Nanobody replacements against a bacterial alpha/beta fold hydrolase

The nanobody covered a surface of this bacterial hydrolase where several loops met stretches of helix and a short strand. Aromatic and aliphatic side chains lay there among charged ones. All structures were modeled, so every binding effect is a prediction and none was measured.

Target sequence: MSATPTYQTVSVPDSRTGSTIDVFYRDAGHKDAPVVLLLHGFPTSSHQYRGIISRLADKYRVVAPDLPGFGFSGAPEANTFAYTFDHLAEVVESFTDTIALNRYALYVFDYGAPVGFRLAASRPERVSALISQNGMHTRKVSVRAGIRFAPTGKRQRTRTATISARS

Starting nanobody: QVQLQESGGGLVQAGGSLRLSCKASGITSSIDSTTWYRQAPGKERELVALIDIEGLLVTVDSVKGRFTISRDNVQNTVYLEMNNLKPEDTAVYYCNALSLARGARYWGQGTQVTVSS

Computed backbone of the complex, before any changes:
Amino acid sequence: MSATPTYQTVSVPDSRTGSTIDVFYRDAGHKDAPVVLLLHGFPTSSHQYRGIISRLADKYRVVAPDLPGFGFSGAPEANTFAYTFDHLAEVVESFTDTIALNRYALYVFDYGAPVGFRLAASRPERVSALISQNGMHTRKVSVRAGIRFAPTGKRQRTRTATISARS
Amino acid sequence: QVQLQESGGGLVQAGGSLRLSCKASGITSSIDSTTWYRQAPGKERELVALIDIEGLLVTVDSVKGRFTISRDNVQNTVYLEMNNLKPEDTAVYYCNALSLARGARYWGQGTQVTVSS
């Protein structure tokens, strides 16, 4: 049970559309263990991380959703659902609310990073660490990334989130 | 479709600087994010820096303070300014663009950066 992933789908509210989106996710490890939220790269899905999920699950609870439009999650038509990083991050936040994830480390790969960093900026109290490279989580979770928003059209806003884990 | 062309690689002494360019052509308005990756011989490809359409900038800690990613929307070009180069920065550097609406990623051909000690 703890090392064997479960495969689940939940309907999450999407405040932008007023509808729900089905979010498929993998859930592995002991339910009382520290949570790692894995955000896949594009155009893949959480299937990409099935090997690292097995390795992490002996010490962590690993939760790996498929983003809207990818894998086994709902894939609404682009004319009814805006496929933007802002919107994807809102759906992932709604997903974490729906399954009651109140504290987790973020592990982001490739284009999962824009979603993960948005989560870290909007709910910093929930995010215990952010890992933004292809390193082994079990070795160290002290990897940090600086987040800055450079302006489009000359207005610069800088949002810097430094999030560290202590293992 | 989107086509990417990297340029600006080369041989440089440690401590030196290079600026890589990733010029995009085709349907460039569909690009939501551009990422620089690098791959050293025998190593996995790794993310170096990312810029998205809303201006989010991400740099990995190993290059923080030395590398800067930026975008010129007039020229449809994303730059990677690399300063204080170290031998461990030696790699082929690739740019990649993501279009969320098209569900597609586009790769450039790569440009070699070699940093000698």
């Amino acid at each position: 049970m703890s090392a064997t992933p479960t495969y689940q789908t939940v309907s999450v509210p999407d405040s932008r559309t007023g509808s729900t989106i089905d979010v498929f996710y993998r859930d592995a490890g002991h339910k009382d263990a520290p949570v790692v939220l894995l955000l896949h790269g594009f155009p893949t899905s959480s299937h990409q991380y099935r090997g690292i999920i097995s390795r992490l699950a002996d010490k962590y609870r690993v939760v790996a959703p498929d983003l809207p439009g990818f894998g086994f999650s709902g894939a609404p038509e682009a004319n009814t659902f805006a496929y933007t990083f802002d919107h994807l991050a809102e759906v992932v936040e709604s997903f974490t609310d729906t399954i009651a994830l109140n504290r987790y480390a973020l592990y982001v790969f490739d284009y999962g990073a824009p979603v993960g960093f948005r989560l870290a900026a909007s709910r910093p109290e929930r995010v215990s660490a952010l890992i933004s490279q292809n390193g082994m989580h079990t070795r160290k979770v002290s990897v940090r990334a600086g987040i800055r928003f450079a302006p489009t059209g000359k207005r610069q806003r800088t949002r810097t989130a430094t999030i560290s884990a202590r293992s | 479709q989107v086509q990417l062309q990297e340029s600006g690689g080369g041989l440089v002494q440690a401590g030196g600087s290079l600026r890589l360019s990733c010029k995009a052509s085709g349907i460039t308005s569909s690009i939501d994010s551009t990422t620089w990756y690098r791959q050293a011989p025998g190593k996995e490809r790794e993310l170096v820096a990312l810029i998205d359409i809303e201006g989010l900038l991400v740099t990995v800690d190993s290059v923080k303070g030395r590398f800067t990613i930026s975008r010129d929307n007039v020229q449809n070009t994303v730059y990677l300014e690399m300063n204080n180069l170290k031998p461990e920065d030696t790699a082929v550097y690739y740019c990649n663009a993501l279009s969320l609406a098209r569900g597609a990623r586009y790769w450039g051909q790569g440009t070699q950066v070699t940093v000698s000690s």

Residues were numbered sequentially along each chain, without an antibody numbering scheme. Each mutant was made from the best design up to that point, called the template, and compared with it.

Consider isoleucine 53 to lysine in CDR2, which was predicted to improve binding. The starting nanobody had no dependable placement on the target, and the mutant acquired one. Lys53 itself made no consistent contact with the target, so the contacts did not explain the gain. This mutant became the template.

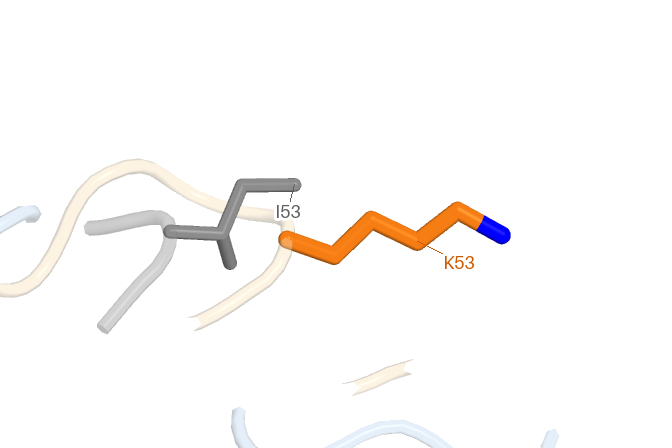
Isoleucine 53 to lysine, with no target residue near enough to draw; close-ups show the old side chain in gray, the new in orange and target residues in blue. Dashes in these pictures mark polar contacts in a single prediction; the text goes by what most predictions agree on, which may be fewer bonds.

For serine 33 to asparagine in CDR1, predicted affinity was much lower than the template's. Ser33 had rested against the target's Phe85 and Tyr111, whereas the mutant could not be placed reliably. The larger amide probably did not fit beside those rings.

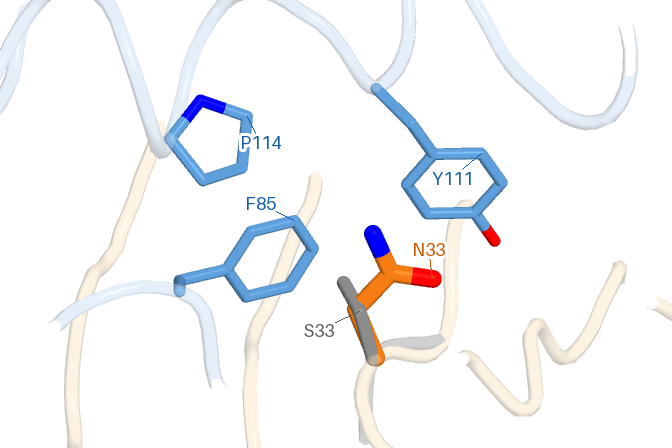
Serine 33 to asparagine, overlaid on the template's pose, with target Phe85, Tyr111 and Pro114.

With the template as the baseline, glutamate 54 to asparagine in CDR2 sharply lowered predicted affinity. Glu54 had sat near the target's Asp86, and removing one of two neighboring negative charges would ordinarily ease repulsion. Yet the mutant's position on the target became uncertain, a result that this contact did not account for.

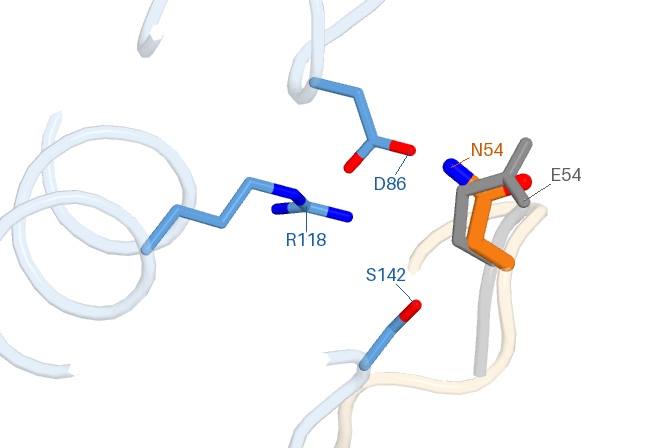
Glutamate 54 to asparagine, overlaid on the template's pose, with target Asp86, Arg118 and Ser142.

Leucine 100 to glutamine in CDR3 was expected to worsen binding greatly. Leu100 had nestled among the target's Phe42, Tyr83, Thr84, Phe85 and Leu88, and with glutamine no convincing complex emerged. An amide gives up hydrogen bonds to water when buried, and this largely hydrophobic pocket probably offered little in return.

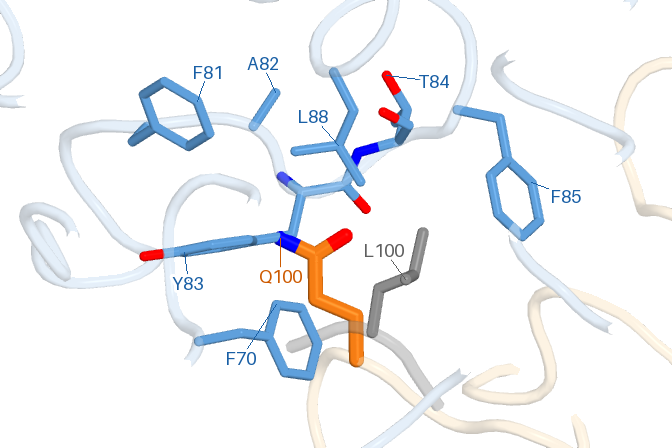
Leucine 100 to glutamine, overlaid on the template's pose, with target residues including Tyr83, Thr84, Phe85 and Leu88.

The mutant with leucine 100 to asparagine also had far lower predicted affinity, and again no dependable placement. Asparagine resembles leucine in its branching but is polar, which suggested that the pocket around the target's Phe42 and Phe85 needed a nonpolar surface as well as a suitable shape.

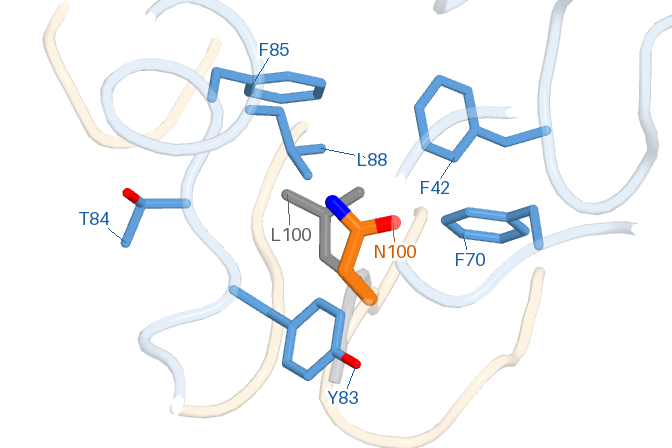
Leucine 100 to asparagine, overlaid on the template's pose, with target residues including Phe42, Tyr83, Phe85 and Leu88.

Relative to the template, leucine 57 to tyrosine in CDR2 reduced predicted affinity by a wide margin. Leu57 had hydrogen bonded through its backbone to Thr138 in the target's strand, while the mutant's binding mode was unresolved. Tyrosine has the same backbone groups, so that bond alone did not explain the loss, although the ring may have hindered a close approach.

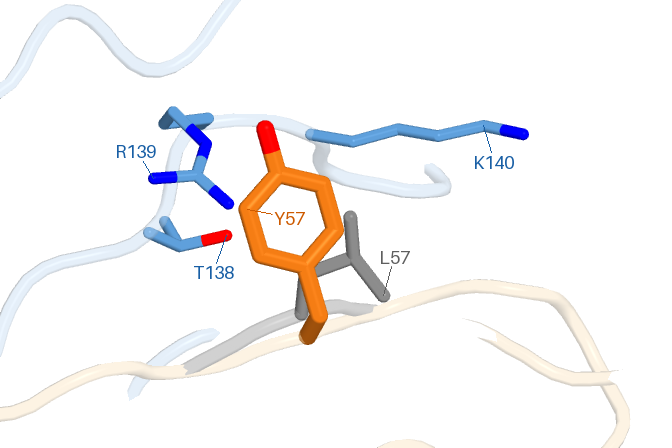
Leucine 57 to tyrosine, overlaid on the template's pose, with target Thr138, Arg139 and Lys140.

Consider threonine 59 to arginine, also in CDR2, which was predicted to weaken binding severely. Thr59 had formed a backbone-to-backbone hydrogen bond with the target's His137, and the mutant had no well-defined position. Threonine favors an extended backbone, so losing it may have loosened this pairing. The added positive charge may also have been unwelcome near the target's Arg139.

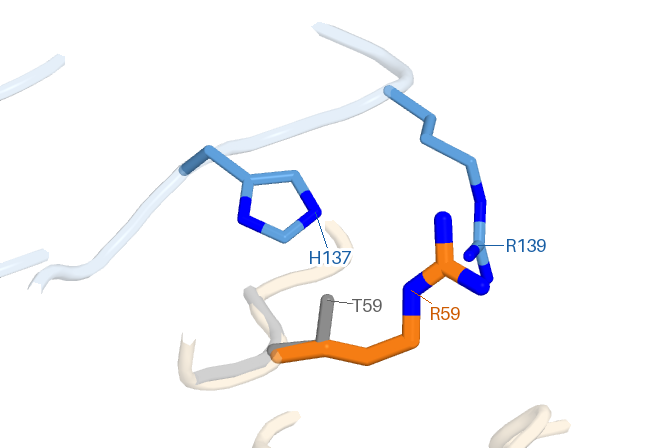
Threonine 59 to arginine, overlaid on the template's pose, with target His137 and Arg139.

For serine 33 to threonine, predicted affinity was lower, though the drop was smaller than with asparagine. The mutant could not be positioned with confidence. Threonine keeps serine's hydroxyl and adds only a methyl group, which suggested very little spare room against the target's Phe85 and Tyr111.

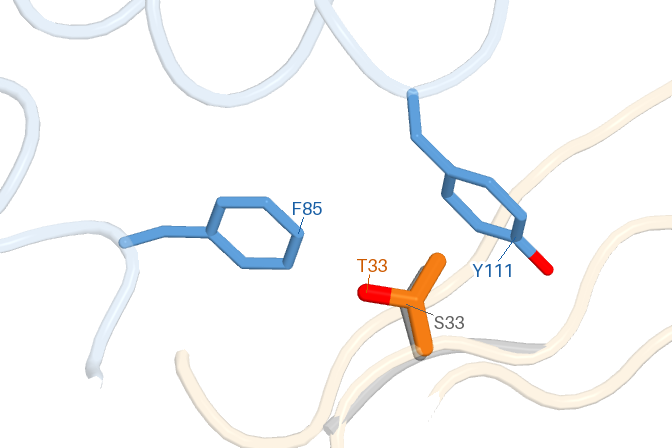
Serine 33 to threonine, overlaid on the template's pose, with target Phe85 and Tyr111.

Against the same baseline, leucine 50 to phenylalanine in CDR2 greatly lowered predicted affinity. Leu50 had lain against the target's Tyr111 and Pro114, but the mutant yielded no trustworthy arrangement. Both side chains are hydrophobic, so the likelier difficulty was the size and flat, rigid shape of the ring.

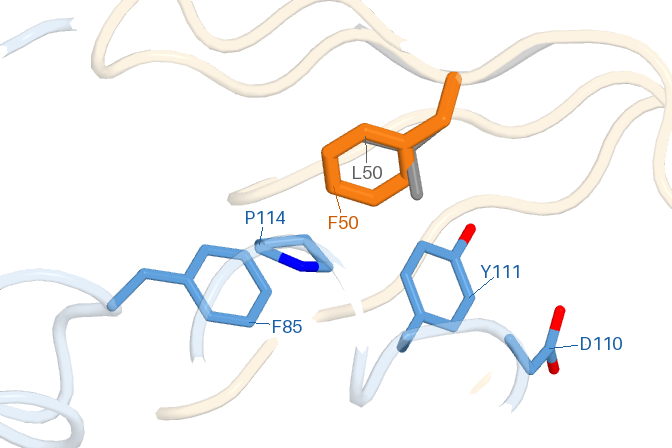
Leucine 50 to phenylalanine, overlaid on the template's pose, with target Phe85, Asp110, Tyr111 and Pro114.

Glycine 103 to arginine in CDR3 was expected to improve binding greatly. Gly103 had only grazed the target's Pro43 and Phe70. Arg103 lay along Gly69 and Phe70, and it hydrogen bonded to the Gly69 backbone and to Tyr83. Its long chain and polar tip apparently engaged loops that glycine could scarcely reach. The binder's Ala101 also came against target Tyr83, while binder Leu56 lost contact with target Val141, and binder Asp61 lost its backbone hydrogen bond to target Asn134. This mutant became the template.

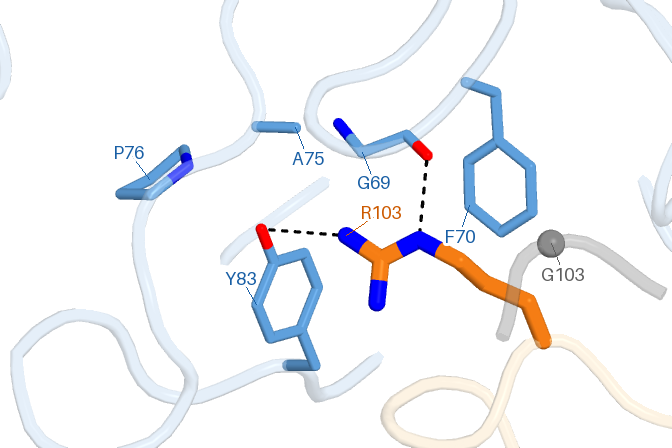
Glycine 103 to arginine, with target Gly69, Phe70, Ala75, Pro76 and Tyr83.

The mutant with valine 58 to alanine in CDR2 had much lower predicted affinity than the new template. Val58 had leaned on the target's Phe117. Ala58 instead met Met136 and Thr138, and the nanobody shifted on the target. Valine's branched side chain probably supplied hydrophobic bulk that helped hold this segment in place.

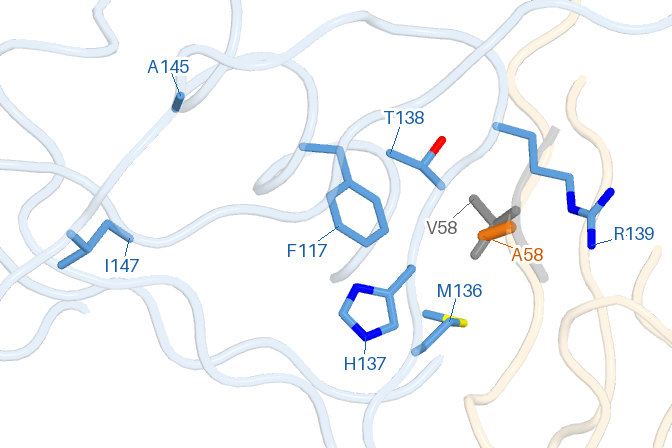
Valine 58 to alanine, with target residues including Phe117, Met136 and Thr138.

Compared with the template, aspartate 52 to glutamate in CDR2 cut predicted affinity sharply. Both residues touched the target's Phe85 and formed a salt bridge with its Arg118, and the only contact lost was between binder Ala101 and target Tyr83. That explained little of so large a drop. The extra methylene may have made the same salt bridge more strained.

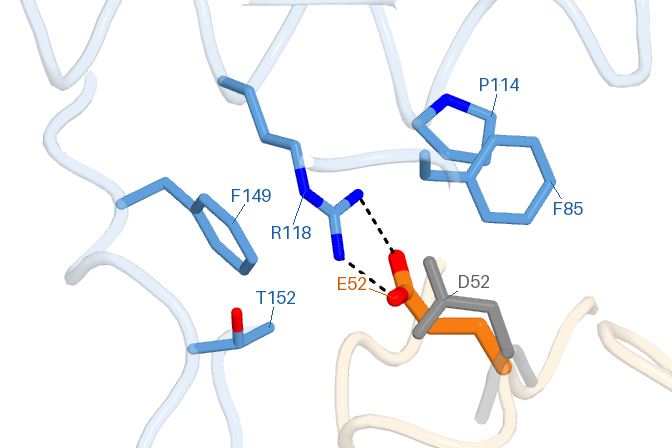
Aspartate 52 to glutamate, with target residues including Phe85, Pro114 and Arg118.

Consider serine 33 to alanine, which was predicted to strengthen binding. Ala33 kept serine's contacts with the target's Phe85 and Tyr111, although binder Leu56 lost touch with target Pro114. Together with the asparagine and threonine results, this suggested a tight, nonpolar site where a methyl group sat more comfortably than a hydroxyl or anything larger. This mutant became the template.

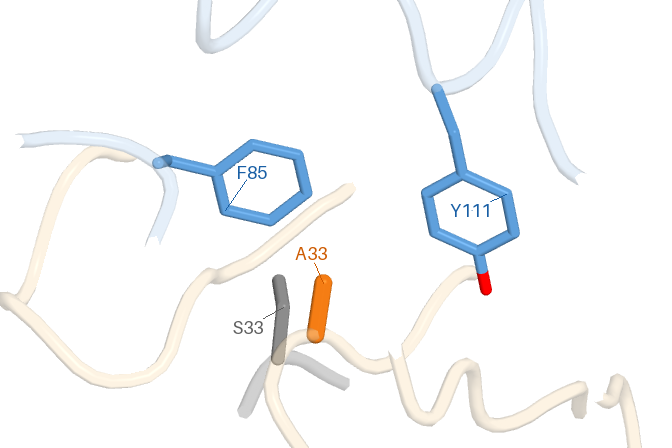
Serine 33 to alanine, with target Phe85 and Tyr111.

For arginine 105 to histidine in CDR3, predicted affinity was lower. Arg105 had hydrogen bonded to the backbone of the target's Phe42, lain against Pro43 and Tyr111, and formed a salt bridge with Asp110. His105 kept all but the salt bridge and also pressed against Phe42, while binder Leu56 gained contact with target Pro114 and Phe117. Histidine is shorter and mostly uncharged, and the missing ion pair probably outweighed the added packing.

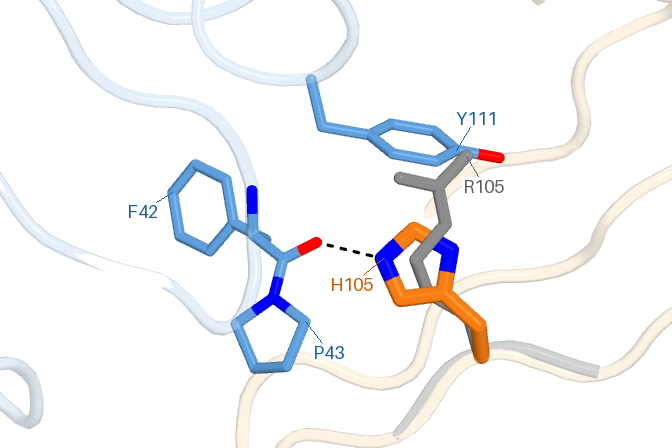
Arginine 105 to histidine, with the template laid onto the mutant's pose and target Phe42, Pro43 and Tyr111 drawn.

With the template as the baseline, leucine 100 to valine lowered predicted affinity. Val100 still touched the target's Phe42, Tyr83 and Phe85 but no longer reached Thr84 or Leu88. Binder Leu56 again picked up target Pro114 and Phe117. The loss was milder than with either amide on the earlier template, consistent with a side chain that suited the pocket's chemistry but underfilled it.

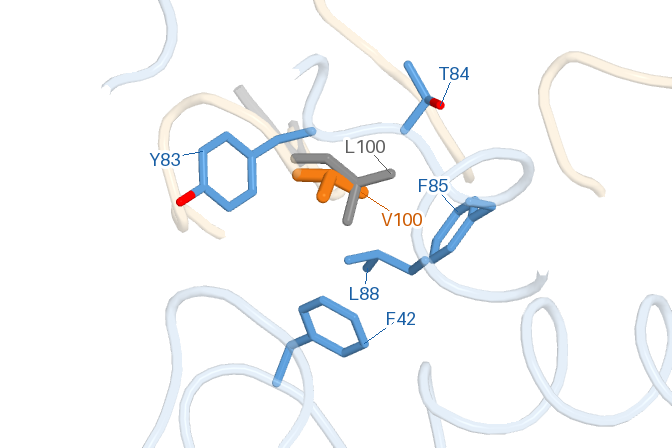
Leucine 100 to valine, with the template laid onto the mutant's pose and target Phe42, Tyr83, Thr84, Phe85 and Leu88 drawn.

The best design overall carried isoleucine 53 to lysine, glycine 103 to arginine and serine 33 to alanine. It was predicted to bind far better than the starting nanobody, and its interface was modeled with confidence.

Final nanobody: QVQLQESGGGLVQAGGSLRLSCKASGITSSIDATTWYRQAPGKERELVALIDKEGLLVTVDSVKGRFTISRDNVQNTVYLEMNNLKPEDTAVYYCNALSLARRARYWGQGTQVTVSS

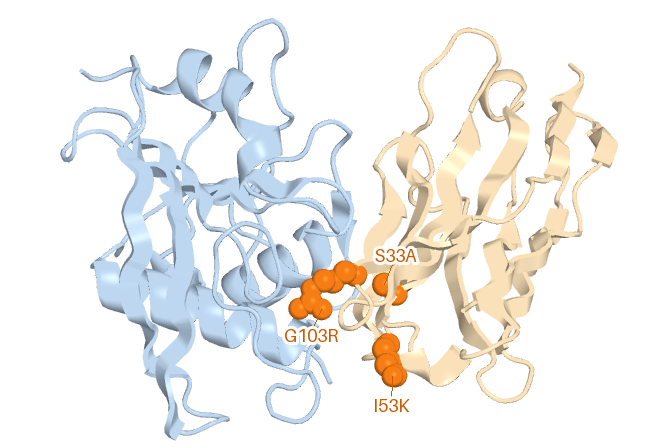
The final complex, with the target in pale blue, the binder in pale orange and side chains that differ from the start as orange spheres.

The predictions favored nonpolar side chains of closely matched size against the target's hydrophobic surface. On the binder, these were leucine at 100 for the pocket around target Phe42, Tyr83 and Phe85, alanine at 33 against Phe85 and Tyr111, leucine at 50 against Tyr111 and Pro114, and valine at 58 against Phe117. The binder's Thr35, Tyr37, Asn96 and Leu98 also met target Asp110 or Tyr111, but they were never varied.

Around that core, the predictions favored arginine at binder position 103 for the target's Gly69, Phe70 and Tyr83, arginine at 105 for Asp110, and aspartate at 52 for Arg118. They supported keeping binder Leu57 and Thr59, whose backbones bonded to the target's strand, and also Lys53 and Glu54, for reasons the contacts left open. They argued against extra bulk at binder positions 33, 50, 57 and 59, smaller side chains at 58 and 100, amides at 100, a longer acid at 52, and giving up the charge at 54 or 105.